# Fitting an antibody Fv to a PEGA domain

The site on this target, a PEGA domain-containing protein from Myxococcota, posed a problem of mixed chemistry. Its strands and loops carried acidic, basic and hydrophobic side chains close together, so covering a nonpolar patch also meant accommodating the charges beside it.

Target sequence: MPAPRPLQLASLRLFALLFALLPTACEVESAFARRAYLQMQIEPEHARVEIDERPSVSARLIREEPVELSVGKHVVTIRAEGYFPHDLLLDLPSGLTKVEVKLRELPP

Starting Fv: VH: EVQLQQSGPELVKPGASVKISCKASGYTFTDYDMNWVKQSHGKNLEWIGLIYPKSGGTRYNQKFKGKATLTVDKSSRTAYMELLSLTSEDSAVYYCARSRYSLNVFGVWGAGTTVTVSS VL: DIQMTQTTSSLSASLGDRVTISCRASQDIDNKLHWYQQKPDGTVNLLIFYADWLKSGVPSRFSGSGSGTDYSLTISNLEQEDIATYFCQQGDDLPLTFGGGTKLEIK

Structure prediction before any mutation:
């Protein structure tokens, strides 16, 4: 009875080694693009924005200068005197996301 | 850092009232709802209600209307819960817990206040 | 009232294990499901909110899943500090309601 033969077909691995010598820099820019930026236009202008556990920032600031955040899930709460607060659950892609919010006034 | 400091343990007699406190620090007290939660026998959690310190507005679990009264003192950044007409069924640990408006999730909890009602 | 059910009241597992804790709501709660850890000393911490949103600072070995009425908390690579009772809570409708809890012990 002949002994079982090992299954060694190395021809695919040889082609893979030759392919590995090709340029590898095509994904360098994707690492830079993994950042997210959030810009918001909020009415009223005196509102403040709380993102996750970060200190709140003014609505004026986040309108003019996008905030850098990680790609993915973020909780945003917007508050202003005289208005109901507004909560947003955002799943941010890489790159810039622009959001418009108009708060509802509290009844007199 | 956000902290909720609750008052110490209470030993009270049936029929009495008790008022327990929750002092907030590290955030703008009037911007967040304050919730109260009862834990019976170290296991069952029940939401009692909430108060929004900015307006003083409250929402109660119907089960606790007439039993619990929620108030705040904005100047001392303290929330209060008064429990009336105590019975042995009110013996529990009571937590305060902060939530963001409308999210209905408790992101920060106090350490709890043990209330023991015994004759 | 929305009833929250955790059918497993206690479980034991070994360090390094993966465990899954289940929670069922009596109606669709639209992913408004939150998970809390209560340590033996009574300290309560939020772990996960809105079904699968990990709270900042919580180790990534904690994860949530589910939708509709059926939700799960998964703890991978169990550590000694994970000895606790785990509660689910629905945030969809008042009164807010909790599951009965699942006590996790390490063998």
């Amino acid at each position: 009875m002949p002994a079982p033969r090992p299954l060694q077909l190395a021809s695919l691995r040889l082609f893979a080694l030759l392919f590995a010598l090709l340029p590898t820099a095509c994904e360098v820019e994707s690492a830079f693009a993994r950042r997210a930026y959030l810009q918001m236009q909020i009415e009223p202008e005196h509102a403040r924005v709380e993102i996750d556990e970060r200190p709140s920032v003014s609505a004026r600031l986040i309108r003019e200068e996008p905030v850098e955040l990680s790609v993915g899930k973020h909780v945003v709460t917007i508050r202003a005197e005289g208005y109901f607060p507004h909560d947003l659950l955002l799943d941010l892609p890489s790159g810039l996301t622009k959001v418009e919010v108009k708060l509802r006034e509290l009844p007199p | 850092e956000v902290q909720l400091q609750q008052s110490g343990p209470e030993l009270v007699k049936p029929g009495a009232s008790v008022k327990i406190s929750c002092k907030a620090s590290g955030y703008t007290f009037t911007d967040y709802d304050m919730n109260w939660v009862k834990q019976s026998h170290g296991k069952n959690l029940e939401w009692i209600g909430l108060i929004y310190p900015k307006s003083g507005g409250t929402r109660y679990n119907q089960k606790f209307k007439g039993k619990a009264t929620l108030t705040v003192d904005k100047s001392s950044r303290t929330a209060y819960m008064e429990l009336l007409s105590l019975t042995s069924e009110d013996s529990a640990v009571y937590y305060c817990a902060r939530s963001r408006y409308s999210l209905n999730v408790f992101g920060v909890w106090g350490a709890g206040t043990t209330v023991t009602v015994s004759s | 009232d929305i009833q929250m059910t955790q059918t497993t009241s206690s479980l034991s597992a070994s360090l390094g294990d993966r465990v899954t804790i289940s929670c069922r709501a009596s109606q669709d709660i639209d992913n408004k499901l939150h998970w809390y850890q209560q340590k033996p000393d009574g300290t309560v911490n939020l772990l996960i909110f809105y079904a699968d949103w990990l709270k900042s600072g919580v180790p990534s070995r904690f994860s949530g899943s589910g939708s509709g009425t059926d939700y799960s908390l998964t703890i991978s690579n169990l550590e000694q500090e994970d000895i606790a009772t785990y509660f689910c809570q629905q945030g969809d409708d008042l009164p807010l309601t909790f599951g009965g809890g699942t006590k996790l012990e390490i063998k």

None of these binders was made or assayed; all structures and binding effects are predictions. H: and L: mark the binder's heavy and light chains, target residues have no prefix, and numbering is sequential along each chain. Each round was built on and compared with the reference, the best design up to that point.

## Round 1: H:Tyr32Ser and H:Tyr101Trp

Should H:Tyr32Ser and H:Tyr101Trp be adopted, the prediction was that the target would be held more weakly. H:Tyr32 in CDR-H1 had hydrogen-bonded to Glu50 and rested against Arg79, while H:Tyr101 in CDR-H3 lay on Pro85. The variant could not be placed reliably. Serine may have been too short or tryptophan too bulky, and neither was kept.

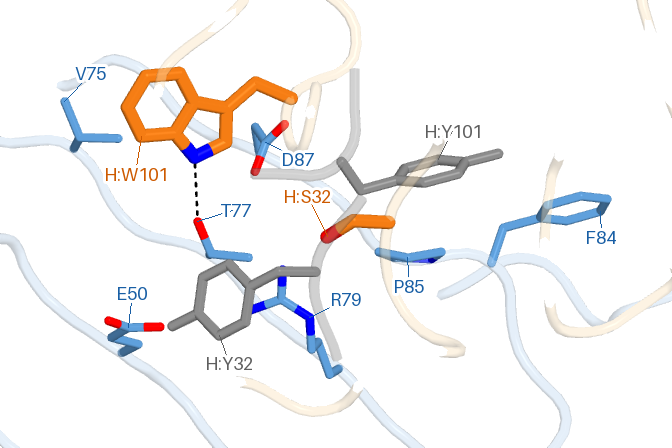
H:Tyr32Ser and H:Tyr101Trp near Glu50, Arg79 and Pro85, with old side chains gray, new ones orange and target residues blue. Each close-up shows one of several predicted models, with close polar atoms joined by dashes; the text counts only contacts that most of the models share.

## Round 2: H:Asp31Ser

Predicted affinity for H:Asp31Ser was compromised, and the reference stood. This CDR-H1 aspartate had packed against Arg79 and hydrogen-bonded to it through the binder's backbone. Serine's contacts were uncertain. Since it could offer the same backbone, the loss may have reflected side-chain packing or the missing negative charge near the arginine.

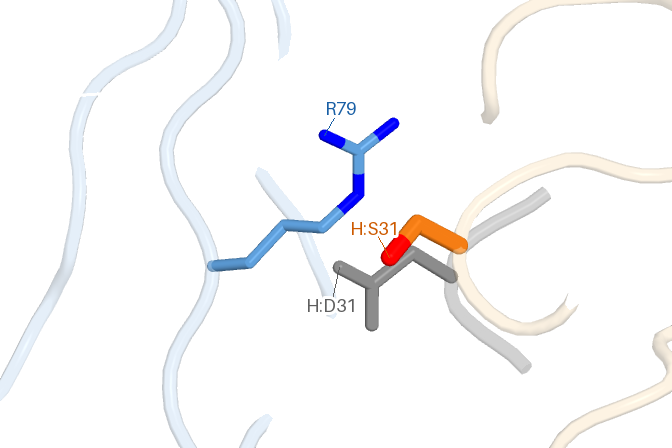
H:Asp31Ser beside Arg79.

## Round 3: H:Leu103Tyr and L:Asp52Tyr

In this model, H:Leu103Tyr with L:Asp52Tyr appeared to leave the Fv worse at binding. H:Leu103 in CDR-H3 had leaned on Asp87, and L:Asp52 in CDR-L2 had formed a salt bridge with Lys73. No dependable structure emerged. The pair removed a charge and added two large rings, either of which could have been costly, and it was dropped.

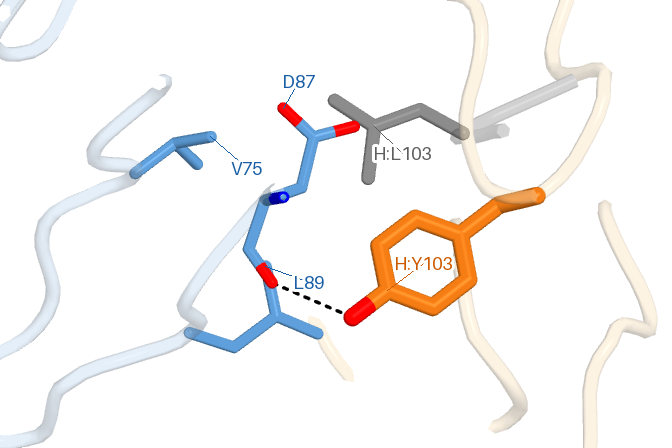
H:Leu103Tyr with Val75, Asp87 and Leu89.

## Round 4: H:Tyr52Leu, H:Arg100Tyr and H:Ser102Ala

Against the reference, H:Tyr52Leu, H:Arg100Tyr and H:Ser102Ala were predicted to make a poorer binder. H:Tyr52 in CDR-H2 had only grazed Pro85. In CDR-H3, H:Arg100 had formed a salt bridge with Glu50, bonded to the backbone of Asp52 and packed against Val75, while H:Ser102 hydrogen-bonded to Asp87. Lost polar contacts were a plausible cause, though the new arrangement was unresolved. The starting design remained the reference.

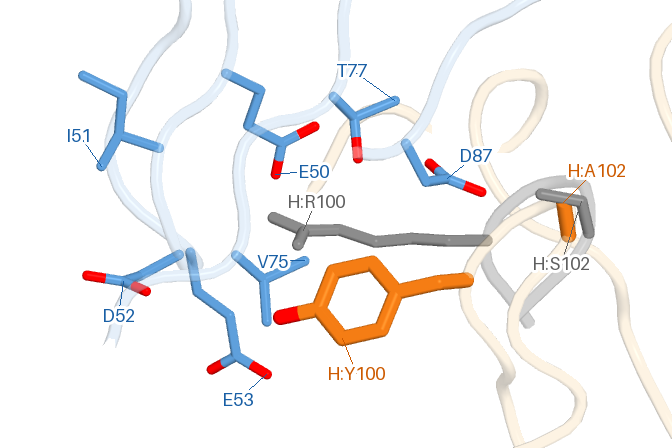
H:Arg100Tyr and H:Ser102Ala among Glu50, Asp52, Val75 and Asp87.

## Round 5: H:Tyr52Phe, H:Tyr101Gly and H:Ser102Asp

As modelled, the variant with H:Tyr52Phe, H:Tyr101Gly and H:Ser102Asp engaged the target more strongly than the reference did, and replaced it. H:Phe52 made no stable contact, and H:Gly101 only brushed the surface where tyrosine had covered Pro85. Where serine had bonded to Asp87 alone, H:Asp102 packed against Pro85 and His86, hydrogen-bonded to His86 and made backbone-mediated bonds with Asp87.

The backbone of H:Leu103 also bonded to Asp87, and H:Arg100 traded packing on Val75 for Thr77. Removing the ring at H:101 may have let the loop settle against the strand. Together the changes apparently outweighed the like charges of H:Asp102 and Asp87, the lost L:Asp52 salt bridge and the lost packing of H:Tyr32 on Arg79.

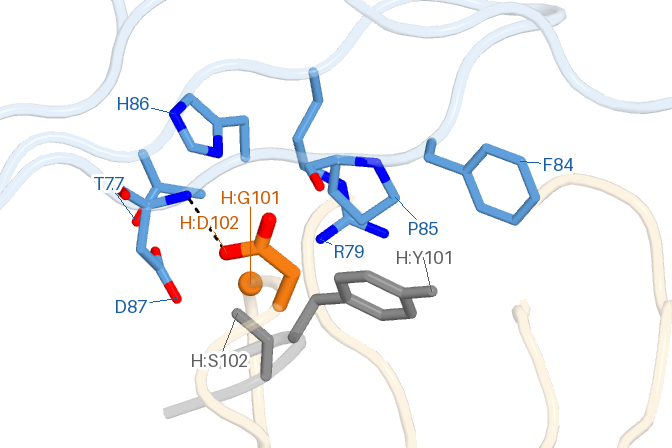
H:Tyr101Gly and H:Ser102Asp alongside Pro85, His86 and Asp87.

## Round 6: H:Gly101Leu and L:Tyr50Val

Should H:Gly101Leu and L:Tyr50Val be adopted, the target was expected to be held far more weakly. H:Gly101 had lightly touched Thr77, Arg79, Pro85 and Asp87, and L:Tyr50 in CDR-L2 had covered Leu89. Leucine might have crowded the loop, or valine fallen short of Leu89, but there was no trustworthy pose to check. Both were discarded.

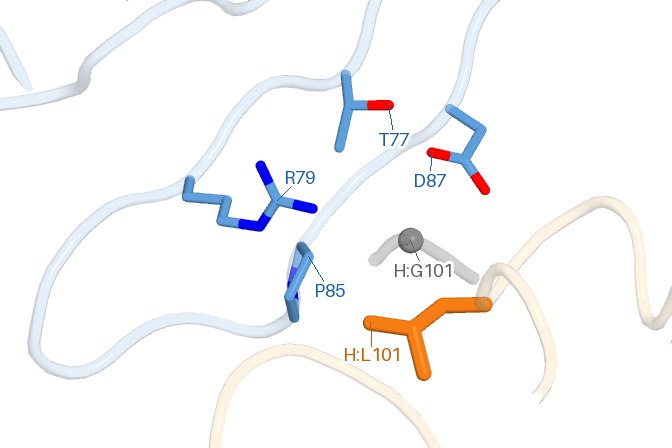
H:Gly101Leu amid Thr77, Arg79, Pro85 and Asp87.

## Round 7: H:Asp33Trp and L:Tyr50His

Computed affinity for H:Asp33Trp with L:Tyr50His was improved, and both were carried forward. In CDR-H1, a salt bridge to Arg79 gave way to tryptophan packing on Pro85, while L:His50 kept the tyrosine's contact with Leu89. H:Tyr32 regained its packing on Arg79, and H:Arg100 bonded to the Glu50 backbone, though it also neared the positive Arg79. Burying nonpolar surface may have repaid the lost ion pair, but neither change was tried alone.

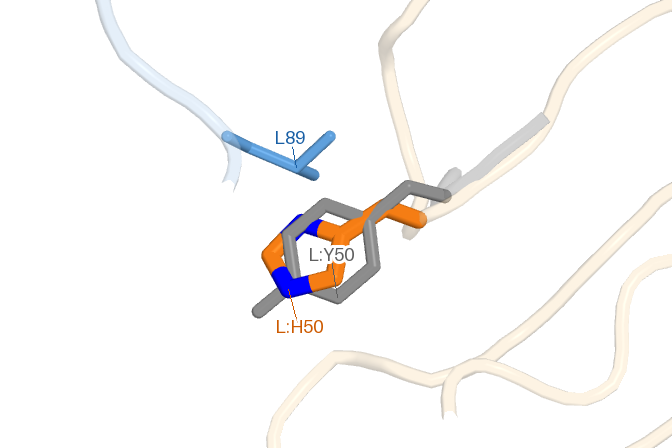
L:Tyr50His next to Leu89.

## Round 8: H:Tyr32His and H:Asn104Pro

In this model, H:Tyr32His and H:Asn104Pro appeared to leave the Fv better at binding, giving a new reference. H:His32 still packed against Arg79 and now hydrogen-bonded to it instead of Glu50. In CDR-H3, H:Asn104 had skimmed Asp87; proline made no lasting contact but may have stiffened the loop. Elsewhere, H:Phe52 settled onto Phe84, Pro85 and Leu106, and the charge of H:Arg100 no longer sat close to Arg79.

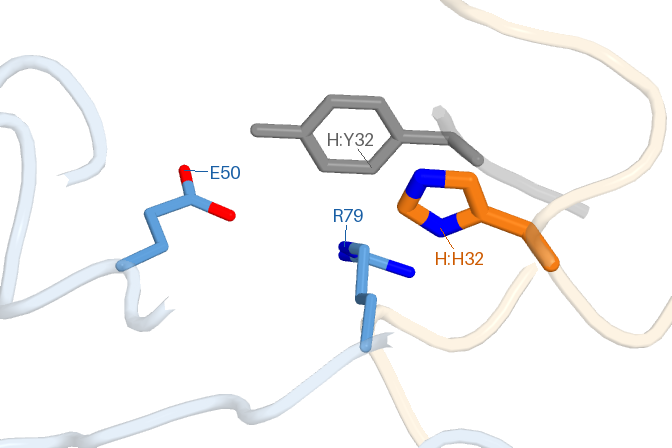
H:Tyr32His with Glu50 and Arg79.

## Round 9: H:His32Met, H:Phe52Glu and L:Asp52Thr

Against the reference, H:His32Met, H:Phe52Glu and L:Asp52Thr were predicted to make a much poorer binder, and were set aside. The geometry was uncertain, but each had a likely cost. Methionine lacked histidine's means of bonding to Arg79, glutamate put a charge where phenylalanine had met Phe84, Pro85 and Leu106, and threonine could not keep the Lys73 salt bridge, which the reference had recovered.

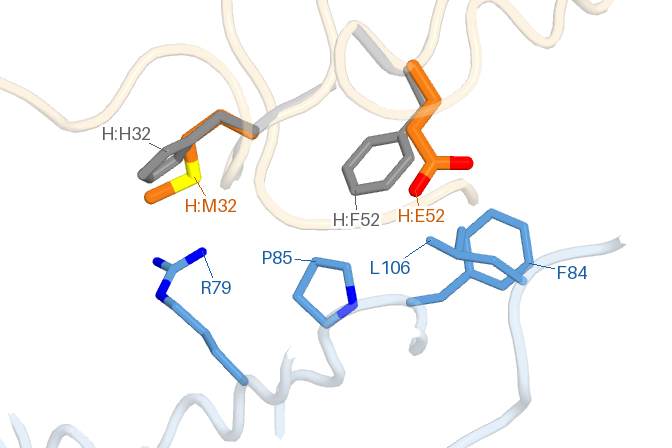
H:Phe52Glu and H:His32Met, overlaid on the earlier design's pose, near Arg79, Phe84, Pro85 and Leu106.

## Round 10: H:Asp102Tyr

The H:Asp102Tyr variant was computed to engage the target far less strongly than the reference did, and was not retained. Tyrosine removed the like charge beside Asp87, yet yielded no credible pose. The compact aspartate's fit against Pro85 and its hydrogen bonds with His86 and Asp87 probably mattered more than that repulsion.

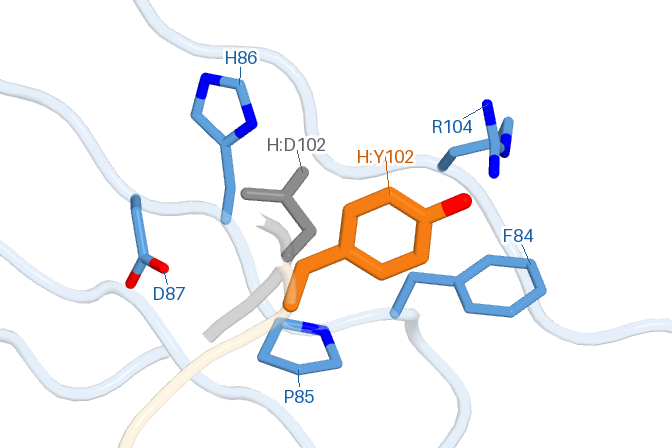
H:Asp102Tyr by Phe84, Pro85, His86 and Asp87.

## Round 11: H:Arg100Gln

Should H:Arg100Gln be adopted, the predicted hold on the target would be far weaker. Arginine had formed salt bridges with Glu50 and Glu53, hydrogen-bonded to Thr77 and the backbones of Glu50 and Asp52, and lain across Val75 and Thr77. Glutamine kept only the bond from its own backbone to Arg79, and a new bond from L:Ser56 to Glu53 did not compensate. This acidic patch seemed to need arginine's charge and reach, and the reference was unchanged.

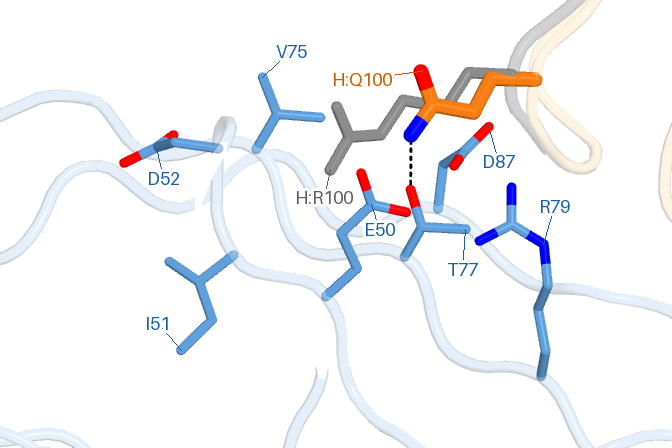
H:Arg100Gln among Glu50, Asp52, Thr77 and Arg79.

## Round 12: H:Leu103Pro

Predicted affinity for H:Leu103Pro was severely compromised, so leucine stayed. It had packed against Asp87 and Leu89 and bonded to Asp87 through its backbone. Proline, which has no backbone NH to donate, merely brushed Pro85, and the missing bond may explain why the Fv shifted. In the new pose H:Asp31 and H:His32 lost their packing on Arg79, and H:His32 its hydrogen bond. Fresh contacts with Glu81 and Leu106 did not make up the difference.

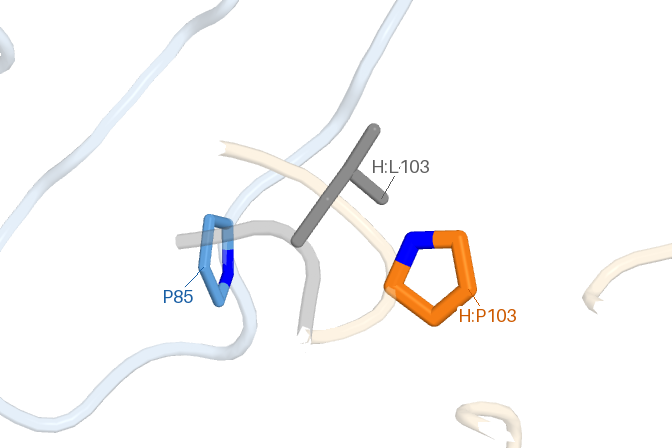
H:Leu103Pro near Pro85, with the old binder superimposed on the new pose.

## Round 13: H:Arg100Leu and H:Asp102Asn

In this model, H:Arg100Leu and H:Asp102Asn appeared to leave the Fv much worse at binding, and neither was kept. No reliable complex was obtained. Leucine could not pair with Glu50 or Glu53, which, given round 11, might account for the whole loss. Whether asparagine could serve beside His86 and Asp87 remained open.

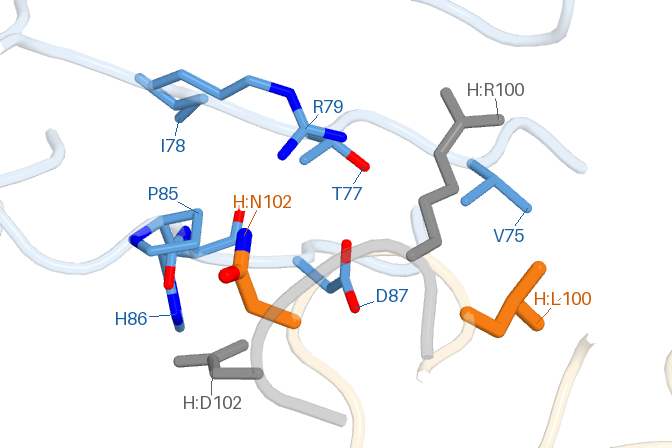
H:Arg100Leu and H:Asp102Asn, overlaid on the earlier design's pose, with Val75, Thr77, His86 and Asp87.

## Round 14: H:Lys54Gly

Against the reference, H:Lys54Gly was predicted to make a better binder, and it was adopted. The CDR-H2 lysine had formed a salt bridge with Glu81 and packed against Leu106, whereas glycine scarcely reached Leu106. The contacts did not explain the gain, although glycine might have eased the loop's backbone.

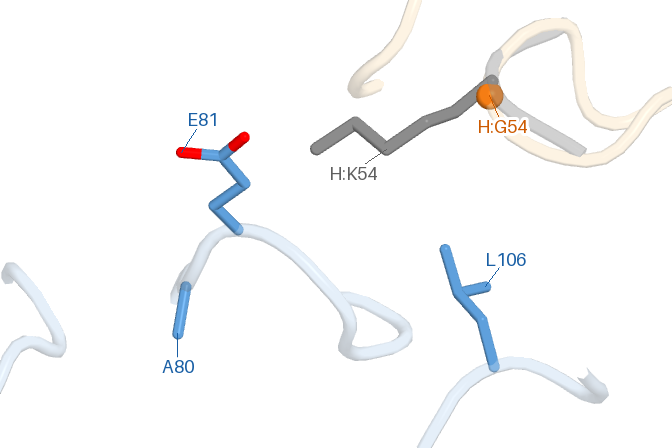
H:Lys54Gly beside Ala80, Glu81 and Leu106.

## Round 15: H:Trp33Gly, H:Asp102Glu and H:Leu103Arg

As modelled, the variant with H:Trp33Gly, H:Asp102Glu and H:Leu103Arg engaged the target far less strongly than the reference did, and was rejected. Its placement was unclear. Glycine removed a ring that by then rested on Phe84, glutamate lengthened a side chain fitted to His86, and arginine put a charge where leucine had met Asp87 and Leu89. Any of these could have contributed.

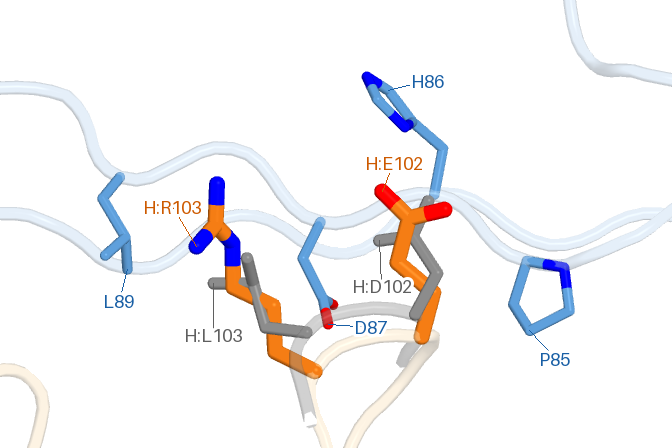
H:Asp102Glu and H:Leu103Arg along Pro85, His86, Asp87 and Leu89.

## The resulting design

The best design came from round 14 and was predicted to bind far better than the start, with a confidently modelled interface. It carried H:Tyr32His, H:Asp33Trp, H:Tyr52Phe, H:Lys54Gly, H:Tyr101Gly, H:Ser102Asp, H:Asn104Pro and L:Tyr50His.

Final Fv: VH: EVQLQQSGPELVKPGASVKISCKASGYTFTDHWMNWVKQSHGKNLEWIGLIFPGSGGTRYNQKFKGKATLTVDKSSRTAYMELLSLTSEDSAVYYCARSRGDLPVFGVWGAGTTVTVSS VL: DIQMTQTTSSLSASLGDRVTISCRASQDIDNKLHWYQQKPDGTVNLLIFHADWLKSGVPSRFSGSGSGTDYSLTISNLEQEDIATYFCQQGDDLPLTFGGGTKLEIK

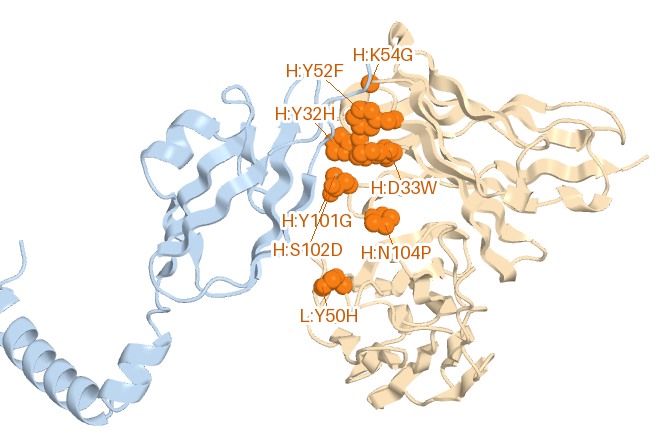
The final complex, with the target pale blue, the binder pale orange and side chains that differ from the start as orange spheres.

## What this target wanted

The predictions favored an interface centered on CDR-H3: a long cation at H:100 for Glu50 and Glu53, glycine at H:101, a compact hydrogen-bonding aspartate at H:102 for His86, and leucine at H:103, with the backbone of H:101 to H:103 bonded to Asp87.

Around that core, they favored polar H:Asp31 and H:His32 at Arg79, aromatic rings at H:33 and H:52 over the patch of Phe84, Pro85 and Leu106, and glycine at H:54. The rings of L:Phe49, L:His50 and L:Trp53 covered the Val75 and Leu89 surface, and L:Asp52 paired with Lys73.

The clearest things to avoid, each predicted from a single change, were glutamine at H:100, tyrosine at H:102, proline at H:103 and, less severely, serine at H:31. Bulk at H:101 and charge at H:52 or H:103 also looked unfavorable, but were judged only alongside other changes.